# Shaping a minibinder against a MerR-type domain

The starting design is a helical minibinder of 85 residues that modelling cannot place on its target with confidence. That target is an HTH merR-type domain-containing protein from Lactobacillaceae. All structures and binding effects described here are computed, not measured.

Target sequence: MKISEVAQKYRLTAVTLRYYERAGLIPPVERVGGKRNYRETDLQWIAFIKCMRQVRIPVKTLAEYTKLFMAGCQTKPLRRKILSDELARLTCQKQDLQATINQLQQKLSAYDRGEID

Starting binder sequence: SESEAQGAELTQEIKEWGLRKAAEAGGGVETALRAMMKMAEEEVAEEEVDDSDASPETRESNRQFSRMLLVDVEKLVAQMLAEAQ

Computed backbone of the complex, before any changes:
């Protein structure tokens, strides 16, 4: 798949896709005729990195995860720990967001009962 | 706009990457700034190769985005240099 097609599919810019490779967020992408040719495994990596960056997992953390993955199966425990630590952080963020949602629901209930002018 | 928001986000990601690159090399802020500028400059060079088969409209849009990114990175580098003094 060519870079322009991948950019359209994932709603990214070609600049961002090249940055993902250069920054070590995804493994090296094969070239065919000097142009990047994205395979299904590359698309899976792009989807993963986009999702993790949307929730603000640091670039440093994701680059280390990718480097460990490329080093081989012996790094699986370290890779698991990276993801487990980030899951714990996201779980705390989810709890904070739920508290905010609850406050908004209480506020809306007060409006519905006519307790706010 | 969405394009400006994506450019600003990418500029901050390049900063994070540049600081990481400098830390790996045992360098300071100047090493990070050089890495950030090189990343932006390489993007301009690589775009011409990757996008040669894209429509003229898509190529121009990508060039405009890359130019905006380079300007934003240059501004950020200048700010970081000023703060380091």
């Amino acid at each position: 798949m060519k870079i322009s097609e991948v950019a359209q599919k994932y709603r990214l810019t070609a600049v961002t896709l090249r940055y993902y490779e250069r920054a070590g967020l995804i493994p090296p992408v094969e070239r065919v005729g000097g142009k990047r040719n994205y395979r299904e495994t590359d698309l899976q990596w792009i989807a993963f990195i986009k999702c993790m960056r949307q929730v603000r997992i640091p670039v440093k953390t994701l680059a280390e995860y990718t480097k460990l993955f490329m080093a081989g199966c012996q790094t699986k425990p370290l890779r698991r720990k990276i993801l487990s630590d980030e899951l714990a952080r996201l779980t705390c963020q989810k709890q904070d967001l739920q508290a905010t949602i609850n406050q908004l629901q209480q506020k809306l209930s007060a409006y519905d009962r006519g307790e706010i002018d | 706009s969405e394009s400006e928001a994506q450019g600003a986000e990418l500029t901050q990601e390049i900063k994070e990457w540049g600081l990481r690159k400098a830390a790996e090399a045992g360098g300071g802020v100047e090493t990070a700034l050089r890495a950030m500028m090189k990343m932006a400059e390489e993007e301009v060079a690589e775009e011409e190769v990757d996008d040669s088969d894209a429509s003229p409209e898509t190529r121009e849009s990508n060039r405009q985005f890359s130019r905006m990114l380079l300007v934003d990175v240059e501004k950020l580098v200048a700010q970081m240099l000023a703060e380091a003094q």

## The middle of helix 2

Q: What does arginine in place of the binder's Glu43 do?

A: The mutant is inferior to the start by the score and is dropped. The change reverses a charge on helix 2, but neither version docks reliably, so contacts cannot explain the result.

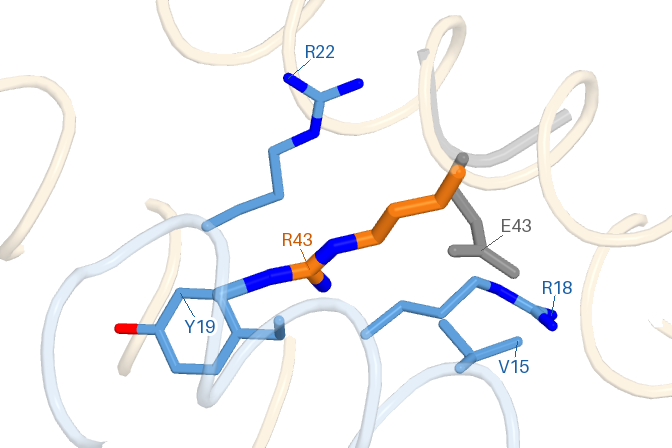
Arginine (orange) in place of Glu43 (gray), with the target's Val15, Arg18, Tyr19 and Arg22 in blue. These views use one predicted model apiece and draw its polar contacts as dashes; the discussion ignores those that don't recur across predictions.

Q: And valine in place of Glu43?

A: This mutant is expected to be a far stronger binder and becomes the best design so far. It has a definite pose, in which Val43 lies against the target's Val15, Arg18 and Tyr19, its backbone hydrogen-bonding to that arginine. A compact nonpolar side chain probably suits this patch because, unlike glutamate or arginine, it is easily buried away from water.

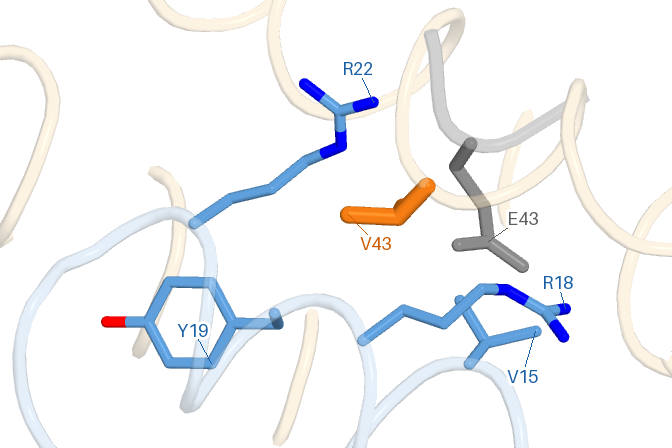
Valine in place of Glu43, with the target's Val15, Arg18, Tyr19 and Arg22.

## Helix 3 and the contact face of helix 2

Q: How does histidine in place of Phe65, on helix 3, fare?

A: It is about level with the best design so far by the score, so phenylalanine stays. Phe65 touches the target's Thr13 and Val15, whereas histidine reaches only the threonine. The binder's Val43 and Glu46 also lose packing, perhaps offset by new contacts from its Asn62 and Leu69.

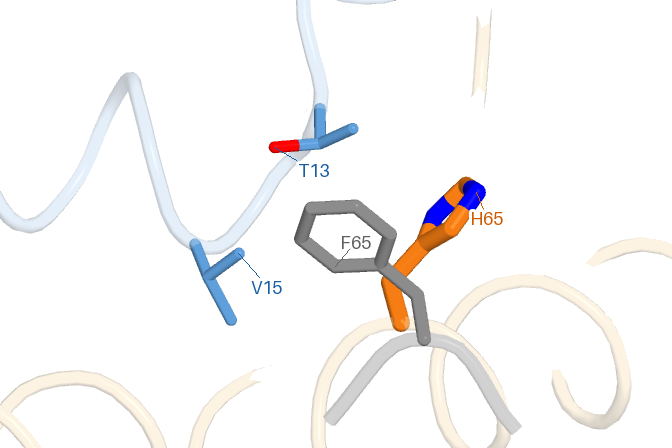
Histidine in place of Phe65, with the target's Thr13 and Val15.

Q: What about glutamine in place of Phe65?

A: Predicted binding is again about the same, and the change is not kept. Glutamine also holds the target's Thr13 and releases its Val15, which the binder's Leu69 now meets. An aromatic ring appears dispensable here.

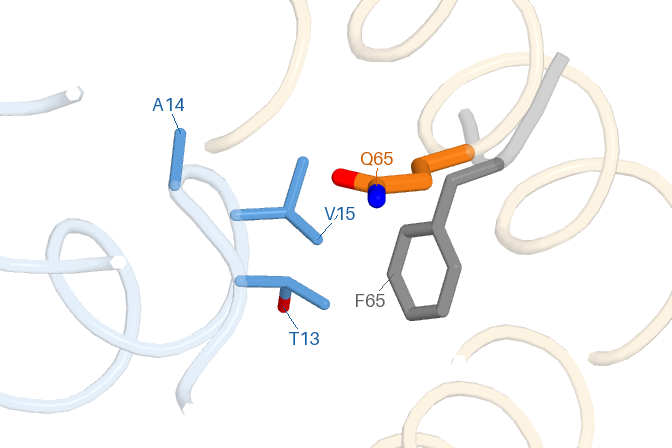
Glutamine in place of Phe65, with the target's Thr13, Ala14 and Val15.

Q: What comes of aspartate in place of Ser52, at the end of helix 2?

A: The score is essentially unchanged, and serine remains. A hydrogen bond to the target's Lys35 becomes a salt bridge, which may add little if water competes for both charges.

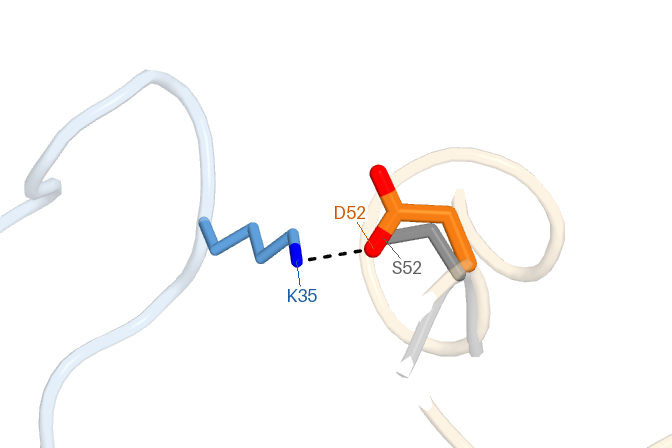
Aspartate in place of Ser52, with the target's Lys35.

Q: What happens with aspartate in place of Val43?

A: A far weaker binder is expected, so valine stays. Aspartate still touches the target's Val15 and forms a salt bridge with its Arg18, but leaves its Tyr19. Helix 1 also loses contacts with the target's Arg11 and Arg53. Given the results with glutamate and arginine, charge of either sign seems unsuited to this position.

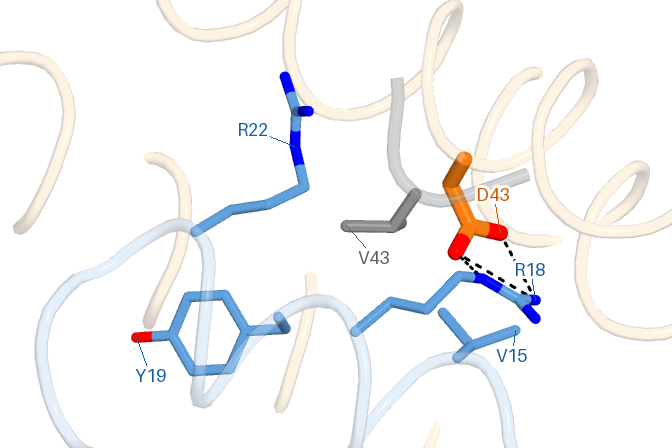
Aspartate in place of Val43, with the target's Val15, Arg18, Tyr19 and Arg22.

## Along helices 1 and 2

Q: How does methionine in place of Gln6, on helix 1, compare?

A: It roughly ties with the best design so far by the score and is set aside. Both side chains rest on the target's Thr13. Methionine trades a hydrogen bond to the backbone of the target's Arg11 for packing against its Leu12, apparently an even exchange.

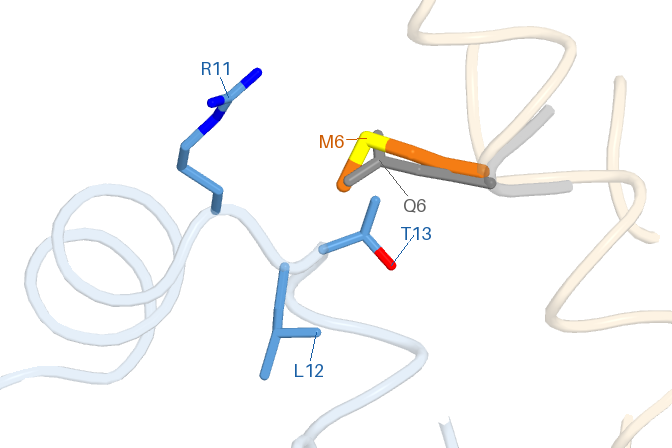
Methionine in place of Gln6, with the target's Arg11, Leu12 and Thr13.

Q: What does glutamate in place of Val49, on helix 2, do?

A: Expected binding hardly moves, and valine is retained. Val49 only grazes the target's Gly34 and Lys35. Glutamate sits more closely against that loop glycine, but the contact is probably too peripheral to matter.

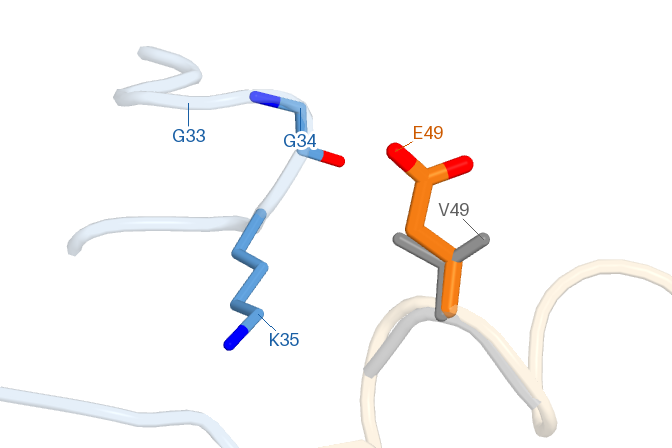
Glutamate in place of Val49, with the target's Gly33, Gly34 and Lys35.

Q: What follows from lysine in place of Trp17, on helix 1?

A: The mutant is far inferior by the score and is discarded. Tryptophan covers the target's Tyr19 and Ala23, while lysine merely brushes the alanine. Other helix 1 contacts rearrange, and the binder's Glu13 loses its backbone hydrogen bond to the target's Tyr19. A slim, charged chain probably cannot replace the broad ring on this surface.

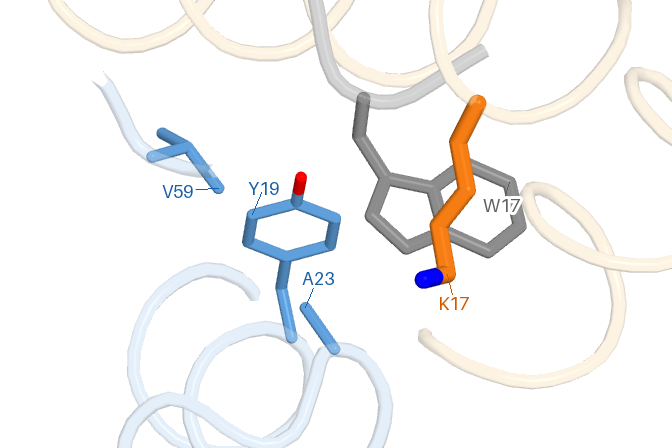
Lysine in place of Trp17, with the target's Tyr19, Ala23 and Val59.

Q: And tyrosine in place of Met39, on helix 2?

A: This is expected to be a much weaker binder, so methionine stays. Met39 nestles against the target's Tyr19, Arg22 and Ala23, but with tyrosine the binder has no dependable placement. A rigid ring may not fit where a flexible chain does, though there are no new contacts to confirm this.

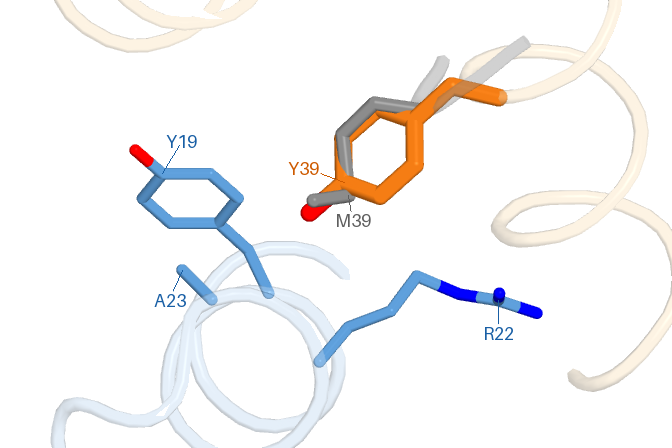
Tyrosine in place of Met39, with the target's Tyr19, Arg22 and Ala23.

## Around the target's Lys35

Q: What is the effect of isoleucine in place of Val49?

A: The mutant is neither superior nor inferior by the score and is not adopted. Like valine, isoleucine only skims the target's Gly34 and Lys35, so its extra carbon seems to find nothing to fill.

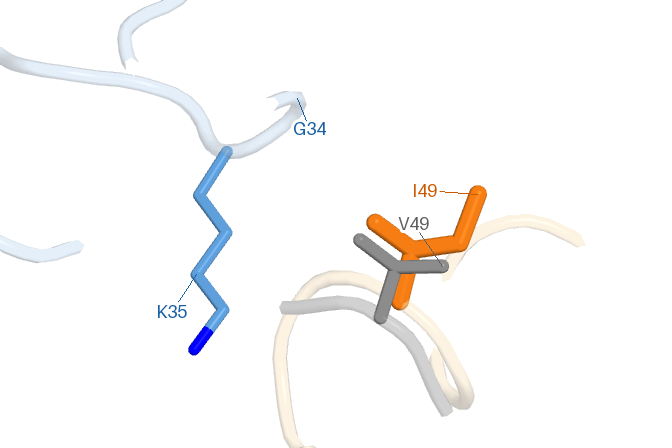
Isoleucine in place of Val49, with the target's Gly34 and Lys35.

Q: How does tyrosine in place of Asp53, in the loop after helix 2, fare?

A: Predicted strength is similar, and aspartate remains. Salt bridges to the target's Lys2 and Lys35 give way to packing on both lysines and hydrogen bonds to the backbone of its Ile3 and Ser4. The binder's Glu46 also comes off the target's Arg18. Gains and losses appear to cancel.

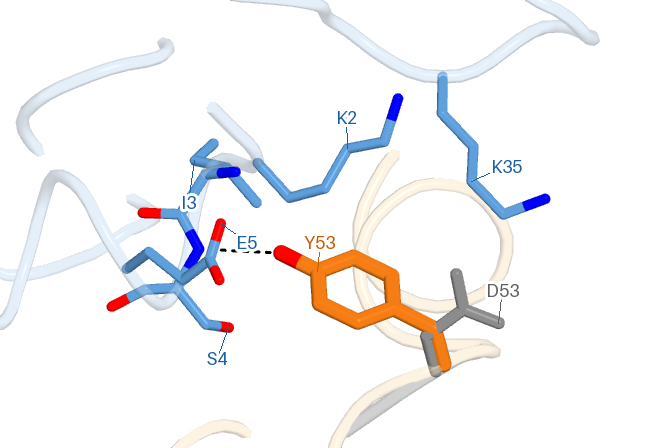
Tyrosine in place of Asp53, with the target's Lys2, Ile3, Ser4 and Lys35.

## Around the target's Tyr19 and nearby arginines

Q: What happens with proline in place of Leu10, on helix 1?

A: By the score it is inferior, and leucine is kept. Leu10 presses on the target's Val15, Thr16 and Tyr19, whereas proline makes only glancing contacts and misses the tyrosine. The binder's Glu2 and Gln6 also let go of the target's Arg11. Proline lacks the backbone hydrogen that helices rely on, so distortion may compound the lost packing.

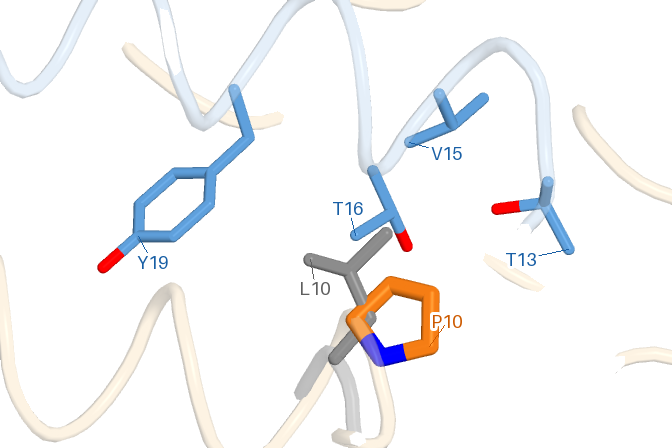
Proline in place of Leu10, with the target's Thr13, Val15, Thr16 and Tyr19.

Q: What about tryptophan in place of the neighbouring Glu9?

A: The score stays about where it was, so the change is left behind. Glutamate scarcely reaches the target's Arg56, while tryptophan leans on its Arg53. The contacts do not show why this added packing brings no benefit.

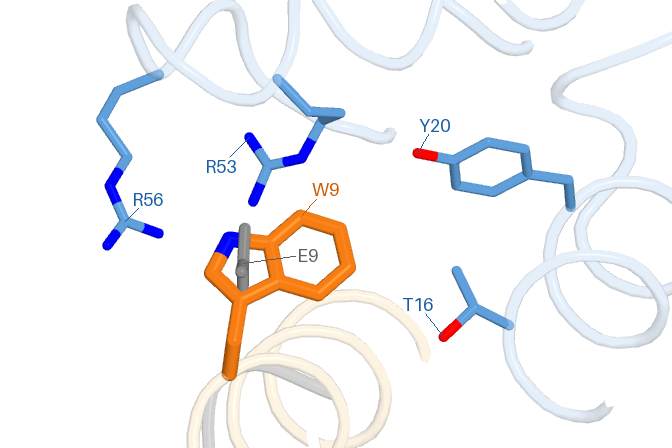
Tryptophan in place of Glu9, with the target's Thr16, Tyr20, Arg53 and Arg56.

Q: How does aspartate in place of Glu42, on helix 2, compare?

A: It is expected to bind about equally well, and glutamate stays. Either acid lies against the target's Arg22 and forms a salt bridge with it, suggesting some freedom in side-chain length.

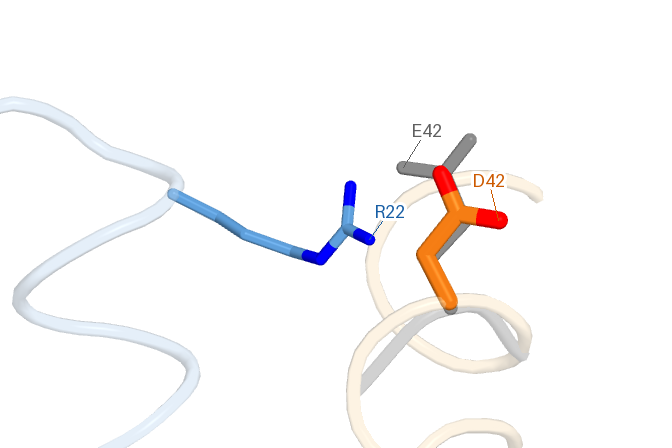
Aspartate in place of Glu42, with the target's Arg22.

Q: What comes of alanine in place of Asp50, further along helix 2?

A: The mutant is on a par by the score and is not carried forward. Asp50 contacts the target's Ile3 and forms salt bridges with its Arg18 and Arg36, while alanine keeps only faint contact. The binder's Glu46 loses a salt bridge too, but its Asp51 now pairs with the target's Arg18, which may compensate.

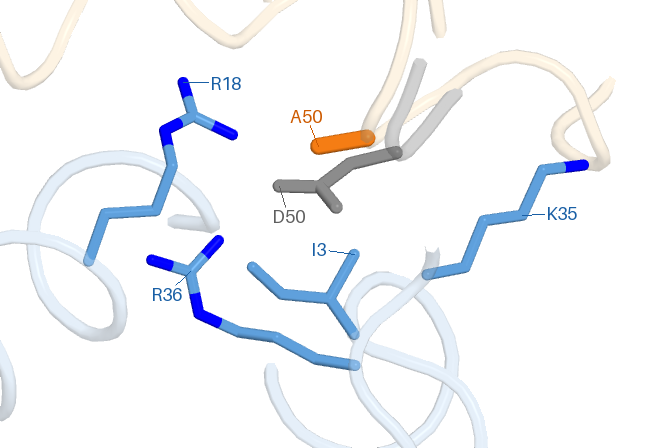
Alanine in place of Asp50, with the target's Ile3, Arg18, Lys35 and Arg36.

Q: What does methionine in place of Glu13, on helix 1, do?

A: This mutant is superior by the score and becomes the best design so far. Glutamate's side-chain hydrogen bond to the target's Tyr19 and salt bridge to its Arg53 disappear. Methionine preserves the packing on both and the backbone hydrogen bond to the tyrosine, and also reaches the target's Tyr20 and Val59. Meanwhile, the binder's Glu9 takes over the salt bridge. The gain plausibly comes from wider nonpolar contact with the arginine still paired.

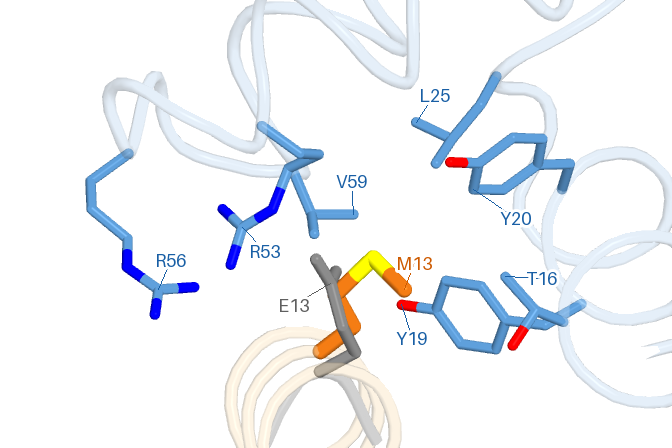
Methionine in place of Glu13, with the target's Tyr19, Tyr20, Arg53 and Val59.

## The whole interface

The best design overall carries valine in place of Glu43 and methionine in place of Glu13. Its interface is confidently modelled, and it is expected to be a far stronger binder than the start.

Final binder sequence: SESEAQGAELTQMIKEWGLRKAAEAGGGVETALRAMMKMAEEVVAEEEVDDSDASPETRESNRQFSRMLLVDVEKLVAQMLAEAQ

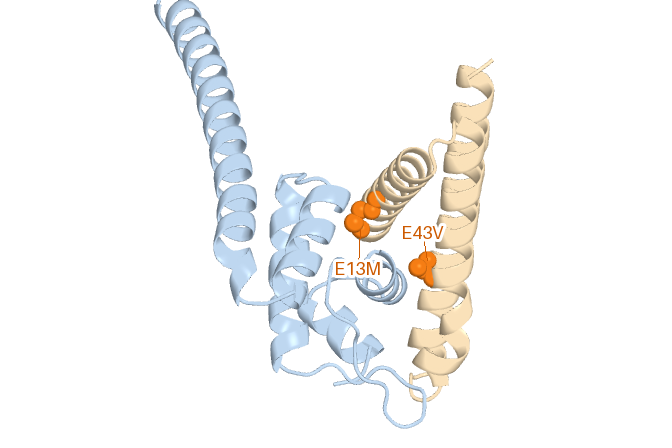
The final complex, with the target pale blue, the binder pale orange and the binder's changed side chains, Met13 and Val43, as orange spheres.

The predictions favor a nonpolar cluster around the target's Tyr19, built from binder helices 1 and 2. It calls for compact valine at position 43, leucine at 10, flexible methionine at 13 and 39, and a broad aromatic ring at 17.

Around that cluster, the favored design meets the target's positive charges with acids. The binder's Glu9 and Glu16 pair with the target's Arg53, and the binder's Glu42 and Glu46 with the target's Arg22. Binder positions 6, 9, 42, 49, 50, 52, 53 and 65 tolerate the single changes tried, without predicted gain.

The changes to avoid, by these predictions, are a charged residue at binder position 43, lysine at 17, tyrosine at 39 and proline at 10.